# Mutations in a nanobody designed against CsgE

The target is the curli production assembly/transport component CsgE from Gammaproteobacteria.

Target sequence: MLDRTVTRFGKDFVFYYSGYWRDIPATDNITVVIYEQVYPQAGTVLWVEMNDRRIYQTYFGRRYNDVKETAEQAVLQSLTELARIQADRILGEPTEELF

Starting nanobody, numbered sequentially along the chain: QVQLVESGGGLVQAGGSLTLSCVASGRTSSIYVVGWFRQAPGKEREFVAAIIRVAGYTNYADSVKGRFTISRDDAKNTVYLQMNSLKPEETAVYYCAAKKSILRYLNPESYDYWGQGTQVTVSS

Backbone model:
């Protein structure tokens, strides 16, 4: 997992996300990257990519969300994507490029 | 509150099969994880299998992979543990447990709700 965050919220997000993700099996071929983009006076966009696919995004700036709850939601979305990747691997031919 | 009731335990010969059921009632919409744990006499409660509500994602202890299958029937609020090729060392009380978070779901101490347990005895 790669941490590309720059804010305190981002560092805390990575800390909680990593804790949740640690207990998920069969992730050896999955690359997770957590990004932030700070927009002055508009807030920050944080997003999670799995194998170069953006699977989760959140905004924070005017209201500080519970970072722990936010990280859990991101991991739940990551599990949905992991299930899709595992299904494609078991069936052989990946289906994601058909869109 | 959530109540959990296990059933399906009993005596089986080694190499045999059993299906355990865990019926959930109450405020079940807040439950993200249902896990099965077991405790043999004189040992600590250990993780067997879990199913996460999101995408039906499952995890198994290494000792049971390929022999046990956890599944869910949402219409019945029931989680099943299919146990095949049972070994005598798997004799234990099996517990169903549920929690509102995926955090540390391999750890029995993190679970909020527990059933009463069902005895599984595997004879040689």
């Amino acid at each position: 997992m790669l941490d590309r965050t720059v804010t305190r919220f981002g560092k805390d997000f990575v800390f909680y996300y990593s804790g949740y993700w640690r207990d998920i099996p069969a992730t050896d071929n999955i690359t997770v990257v957590i990004y932030e983009q700070v927009y002055p006076q508009a807030g920050t966009v944080l997003w999670v990519e799995m194998n170069d696919r953006r699977i989760y995004q959140t905004y924070f700036g005017r209201r500080y969300n519970d970072v722990k709850e936010t990280a859990e939601q991101a991991v739940l979305q990551s599990l949905t994507e992991l299930a899709r990747i595992q299904a494609d691997r078991i069936l052989g031919e990946p289906t994601e490029e058909l869109f | 509150q959530v109540q959990l009731v296990e059933s399906g335990g009993g005596l089986v010969q080694a190499g045999g099969s059993l299906t355990l059921s865990c019926v959930a009632s109450g405020r079940t919409s807040s439950i993200y994880v249902v896990g099965w744990f077991r405790q043999a006499p004189g040992k600590e409660r250990e993780f067997v299998a879990a199913i996460i509500r999101v995408a039906g994602y499952t995890n198994y202890a290494d000792s049971v992979k390929g022999r046990f299958t956890i599944s869910r029937d949402d219409a019945k609020n029931t989680v099943y543990l299919q146990m095949n090729s049972l070994k005598p060392e798997e004799t234990a009380v099996y517990y169903c447990a549920a929690k509102k978070s995926i955090l540390r779901y391999l750890n029995p101490e993190s679970y909020d709700y527990w059933g009463q347990g069902t005895q599984v005895t595997v004879s040689s």

All structures and binding effects described here are computed predictions, not laboratory measurements.

## L to W at position 103

Binder L103, in CDR3, rests against target Y20. With L to W at position 103, predicted target binding is greatly enhanced over the starting design.

The tryptophan keeps target Y20 and also reaches Y16, G19 and K68, while binder R104 gains a hydrogen bond to the backbone of target G19. The broad indole ring probably covers a helical surface that leucine is too small to span. This variant becomes the template, the best design so far, on which further mutations are made and judged.

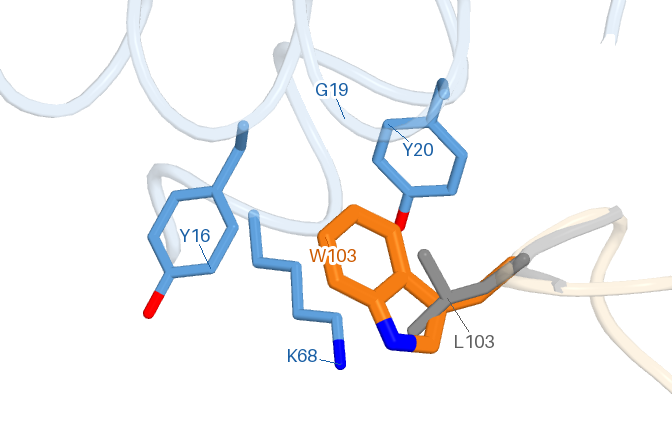
L to W at position 103, with the old side chain in gray, the new one in orange, and target Y16, G19, Y20 and K68 in blue. Each close-up shows one of several predicted models, with close polar atoms joined by dashes; the text counts only contacts that most of the models share.

## V to S at position 54

In CDR2, binder V54 makes a nonpolar contact with target L76. Should V to S at position 54 be adopted, the target is expected to be held far more weakly.

The serine still touches target L76 and forms hydrogen bonds to its backbone and to target T80, which binder A55 now meets too. Elsewhere, binder W103 loses target Y16, and binder N59 and L106 lose interactions with target D23. The new polar bonds apparently fail to repay these losses and the reduced hydrophobic cover. The template keeps V54.

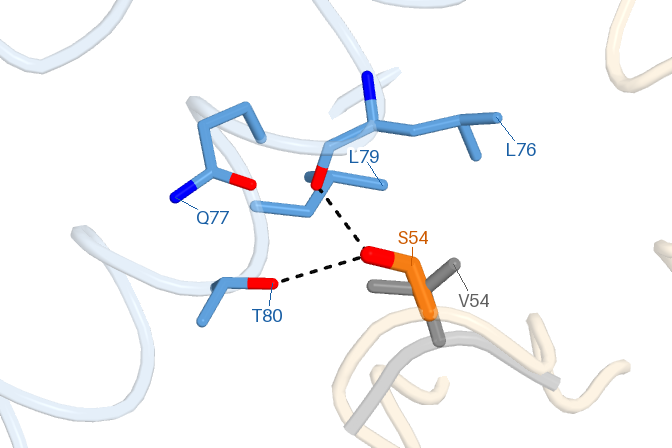
V to S at position 54, beside target L76, Q77, L79 and T80.

## L to V at position 106

Binder L106, in CDR3, lies against target D23. Carrying L to V at position 106, the binder is predicted to bind worse than the template.

Valine only grazes target D23, which suggests that it is too short to maintain this contact. L106 stays.

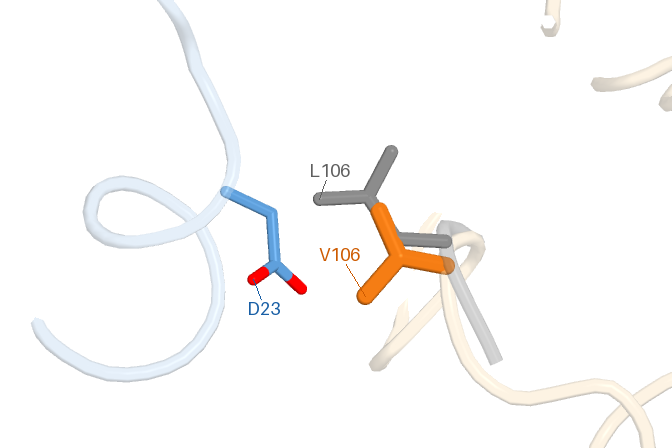
L to V at position 106, beside target D23.

## Y to K at position 32

Binder Y32, in CDR1, contacts target L76. Computed affinity following Y to K at position 32 turns out higher.

The lysine keeps target L76 and adds target E72, although binder I102 loses its contact with target V75. Its flexible hydrocarbon stem can lie along the leucine, and its positive charge plausibly suits the nearby glutamate, though no salt bridge is modelled. K32 enters the template.

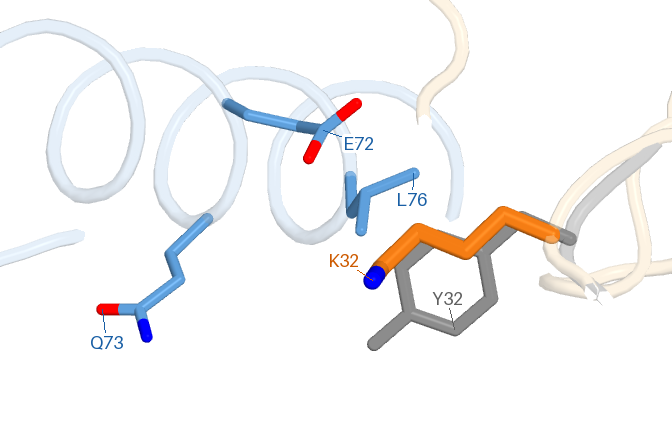
Y to K at position 32, with target E72, Q73 and L76.

## L to F at position 106

Consider L to F at position 106, where the binder's leucine leans on target D23. Relative to the template, predicted affinity for the target is lowered.

Phenylalanine also contacts target D23, and binder I102 regains target V75, but binder N59 loses its hydrogen bond to the D23 backbone. The bulkier ring may shift the local fit. Together with the valine result, this points to a site sized for leucine, which the template retains.

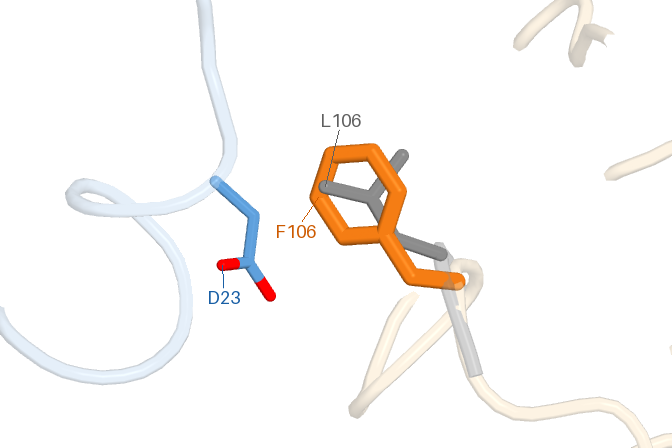
L to F at position 106, next to target D23.

## W to P at position 103

Binder W103 spans target Y16, G19, Y20 and K68. With W to P at position 103, modelled target binding is sharply diminished.

No reliable binding arrangement emerges, so new contacts cannot be assigned. Proline removes the large aromatic surface and restricts the backbone, and either change could disrupt CDR3. The template keeps W103.

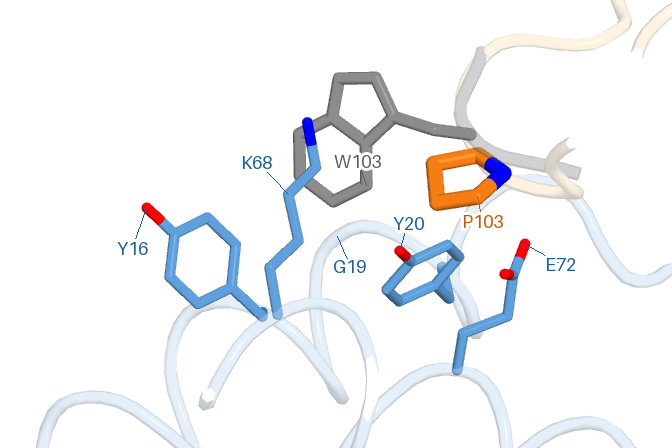
W to P at position 103, overlaid on the template's pose, with target Y16, G19, Y20, K68 and E72.

## K to A at position 100

Binder K100, in CDR3, makes only marginal contact with target E72. Should K to A at position 100 be adopted, the target is predicted to be held about as tightly as before.

Alanine is similarly peripheral to target E72, so the lysine side chain probably contributes little here. Binder K32 also loses its contact with E72 at no evident cost, a caution against crediting the benefit of K32 to that contact alone. The mutation is not carried forward.

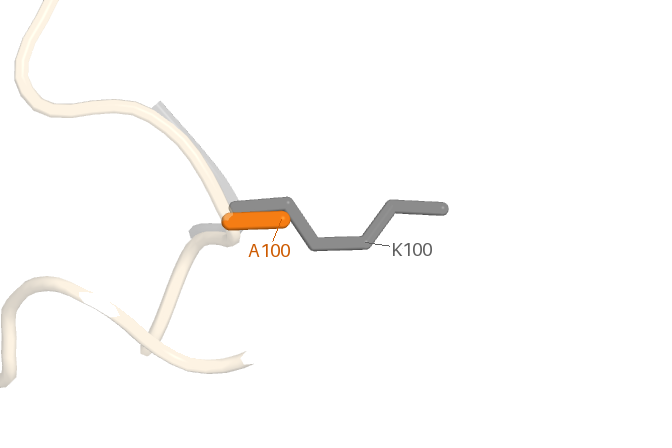
K to A at position 100, with no target residue near enough to be drawn.

## Y to Q at position 105

Binder Y105, in CDR3, sits against target D23 and forms a hydrogen bond to its backbone. Carrying Y to Q at position 105, the binder is expected to bind far worse than the template.

The variant cannot be placed on the target with confidence. Glutamine can form hydrogen bonds but lacks a rigid, flat ring, which may be what holds this part of the loop against the target. Y105 remains.

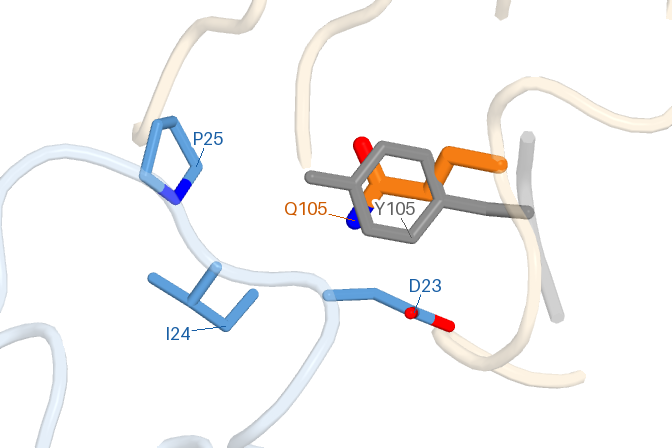
Y to Q at position 105, with target D23, I24 and P25.

## Y to T at position 57

Binder Y57, in CDR2, contacts target I24, P25, L79 and L82, with a hydrogen bond to the P25 backbone. Predicted affinity following Y to T at position 57 turns out higher.

Threonine touches only target L79, so the contacts do not explain the gain. One possibility is that the smaller residue lets the binder settle more comfortably beside the target loop containing I24 and P25. T57 joins K32 and W103 in the template.

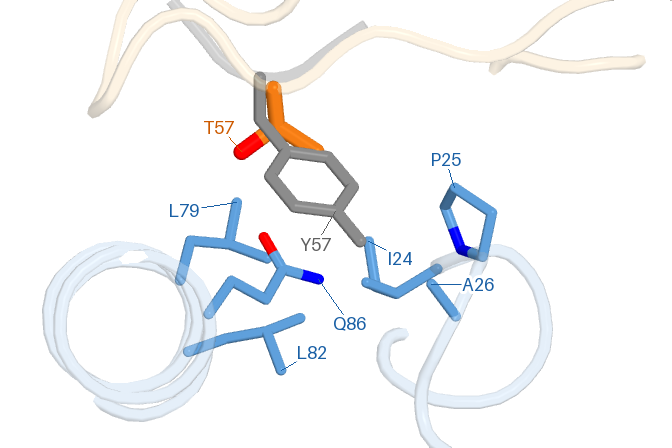
Y to T at position 57, with target I24, P25, A26, L79, L82 and Q86.

## W to L at position 103

Consider W to L at position 103, which restores the starting residue where tryptophan covers target Y16, G19, Y20 and K68. Relative to the template, computed affinity is greatly lowered.

The variant has no dependable pose from which to read contacts. Its outcome supports the view that the wide reach of tryptophan still matters with binder K32 and T57 in place. W103 is retained.

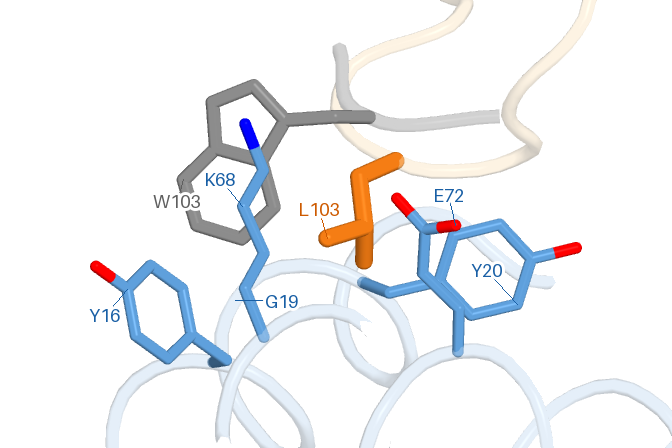
W to L at position 103, with target Y16, G19, Y20, K68 and E72.

## Y to N at position 105

The template's Y105 engages target D23 through both packing and a hydrogen bond. With Y to N at position 105, predicted target binding is strongly diminished.

Asparagine bonds to target D23 through its own backbone but no longer packs against it, while binder I102 picks up target V75. As with glutamine, a polar amide appears to be a poor substitute for the tyrosine ring. The template is unchanged.

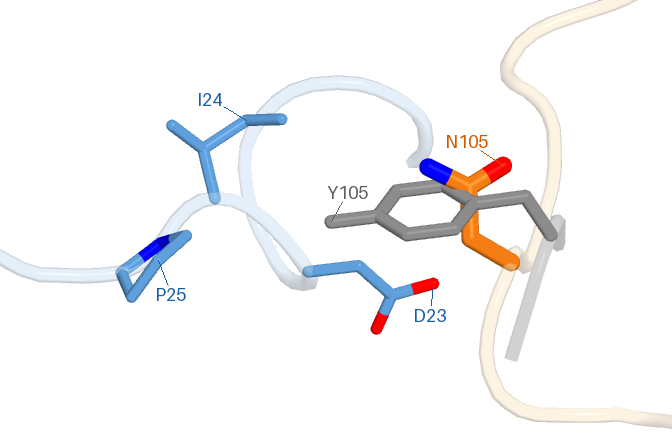
Y to N at position 105, near target D23, I24 and P25.

## W to Y at position 103

The indole of binder W103 lies across target Y16, G19, Y20 and K68. Should W to Y at position 103 be adopted, the target is expected to be held more weakly.

Tyrosine keeps only target Y20. Binder I102 gains target V75 and binder R104 is no longer close to the like-charged target R22, but these changes do not compensate. The penalty is milder than for leucine or proline, suggesting that a smaller aromatic ring partly fills the role of the indole. W103 stays.

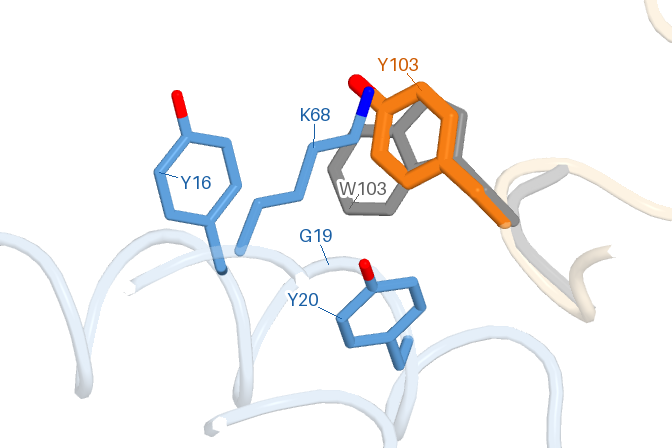
W to Y at position 103, with target Y16, G19, Y20 and K68.

## Y to L at position 105

Binder Y105 lies along target D23 and bonds to its main chain. Carrying Y to L at position 105, the binder is modelled as binding far worse than the template.

Leucine still packs against target D23 and forms a hydrogen bond to it through its own backbone. Binder N59 loses target P25, and binder I102 gains target V75. Contact with D23 thus seems insufficient in itself, and the site probably favors tyrosine's combination of ring and hydroxyl, which glutamine, asparagine and leucine all lack. The template keeps Y105.

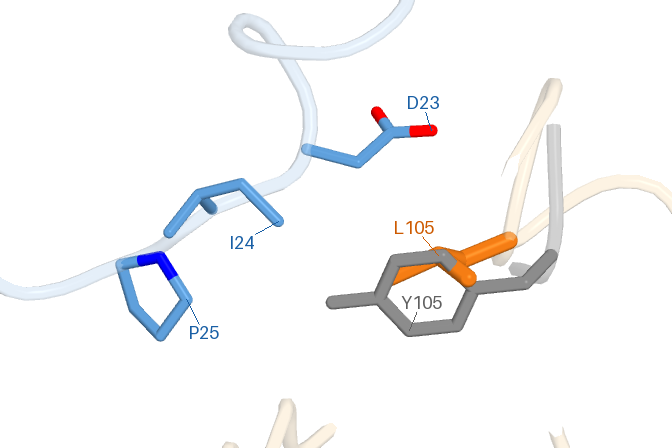
Y to L at position 105, beside target D23, I24 and P25.

## V to L at position 54

Binder V54 rests on L76 in a target helix. Modelled affinity following V to L at position 54 turns out lower.

Leucine preserves that contact and binder I102 gains target V75, so the contacts offer no clear cause. Since serine carries a larger penalty, the position may prefer a nonpolar side chain, with compact valine fitting better than leucine. V54 is retained.

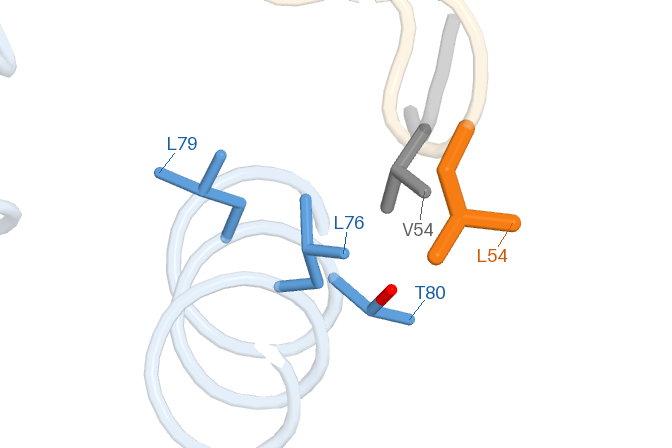
V to L at position 54, with target L76, L79 and T80.

## I to Y at position 102

Consider I to Y at position 102 in CDR3, where the binder's isoleucine nestles among target Y20, E72 and L76 and its backbone forms a hydrogen bond to E72. Relative to the template, predicted affinity is sharply lowered.

The variant's placement on the target is uncertain. The isoleucine sits where two target helices meet, and a long, rigid tyrosine probably cannot fit there without displacing the loop. I102 remains.

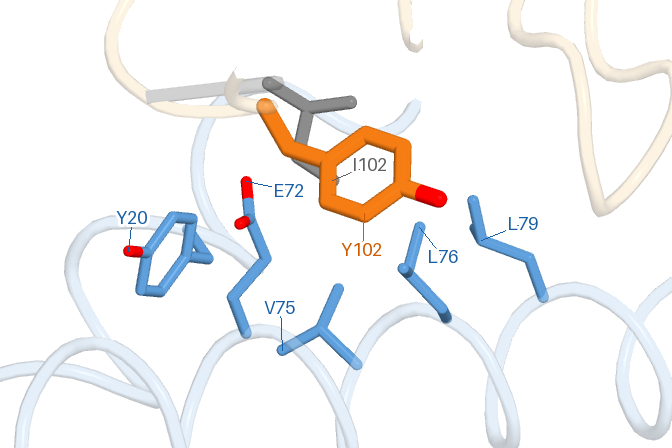
I to Y at position 102, overlaid on the template's pose, with target Y20, E72, V75, L76 and L79.

## R to Y at position 104

Binder R104, in CDR3, lies close to target R22, which is also positively charged. With R to Y at position 104, computed target binding is greatly diminished.

No trustworthy complex is obtained, even though the mutation removes an apparent repulsion. Arginine may support the shape of the loop, but the template's contacts do not account for its importance. The template keeps R104.

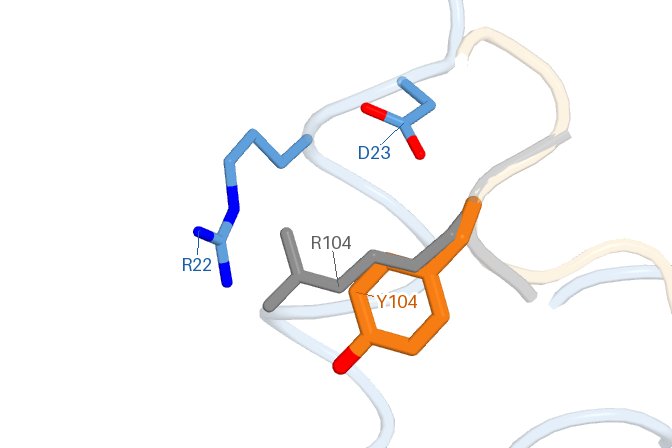
R to Y at position 104, overlaid on the template's pose, with target R22 and D23.

## R to H at position 104

The template's R104 places its charge near that of target R22. Should R to H at position 104 be adopted, the target is predicted to be held much more weakly.

Histidine only brushes target R22 and D23, while binder I102 gains target V75. Both ring-shaped replacements fare poorly, so the length, flexibility or charge of arginine may matter more than the nearby repulsion. The mutation is not carried forward.

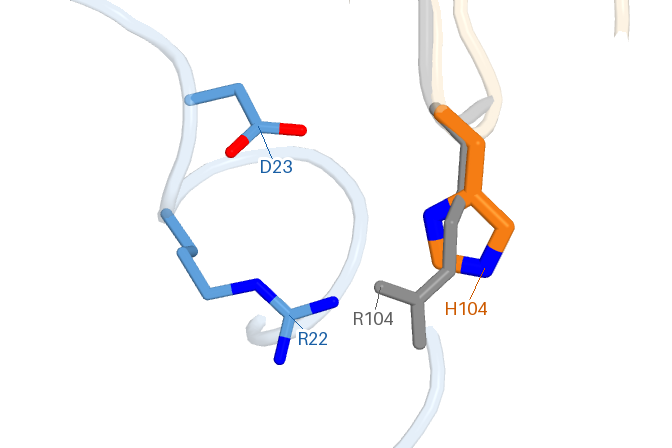
R to H at position 104, with target R22 and D23.

## The final design

The best design combines Y to K at position 32, Y to T at position 57 and L to W at position 103. It is predicted to bind far better than the starting nanobody, and its interface is modelled with confidence.

Final sequence: QVQLVESGGGLVQAGGSLTLSCVASGRTSSIKVVGWFRQAPGKEREFVAAIIRVAGTTNYADSVKGRFTISRDDAKNTVYLQMNSLKPEETAVYYCAAKKSIWRYLNPESYDYWGQGTQVTVSS

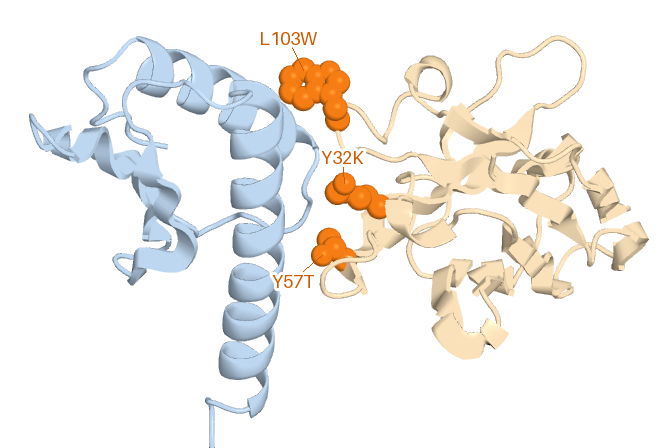
The whole final complex, with the target in pale blue, the binder in pale orange and the side chains that differ from the start as orange spheres.

## What the predictions favor against CsgE

The binder's CDR3 carries most of the interface. The predictions favor tryptophan at position 103 to span target Y16, G19, Y20 and K68, and isoleucine at 102 to fit among target Y20, E72 and L76. Tyrosine at 105 and leucine at 106 are preferred against target D23. Arginine is the best residue tried at 104, despite its proximity to target R22.

Around this core, the predictions favor lysine at binder position 32 beside target E72 and L76, compact nonpolar valine at 54 on target L76, and threonine over tyrosine at 57 on target L79. Other contacts remain untested by mutation: binder I52 lies on target L79, binder S101 forms a hydrogen bond to target E72, and binder N59 touches target P25 and bonds to the backbone of target D23.

The predictions argue against smaller residues at binder position 103, a bulky ring at 102, tyrosine or histidine at 104, amide or aliphatic side chains at 105, a shorter or bulkier residue at 106, and a polar or longer one at 54. They also give no reason to pursue contacts for their own sake. The added hydrogen bonds of binder S54 and the recovered contact between binder I102 and target V75 accompany weaker predicted binding, whereas binder T57 improves it while touching less of the target.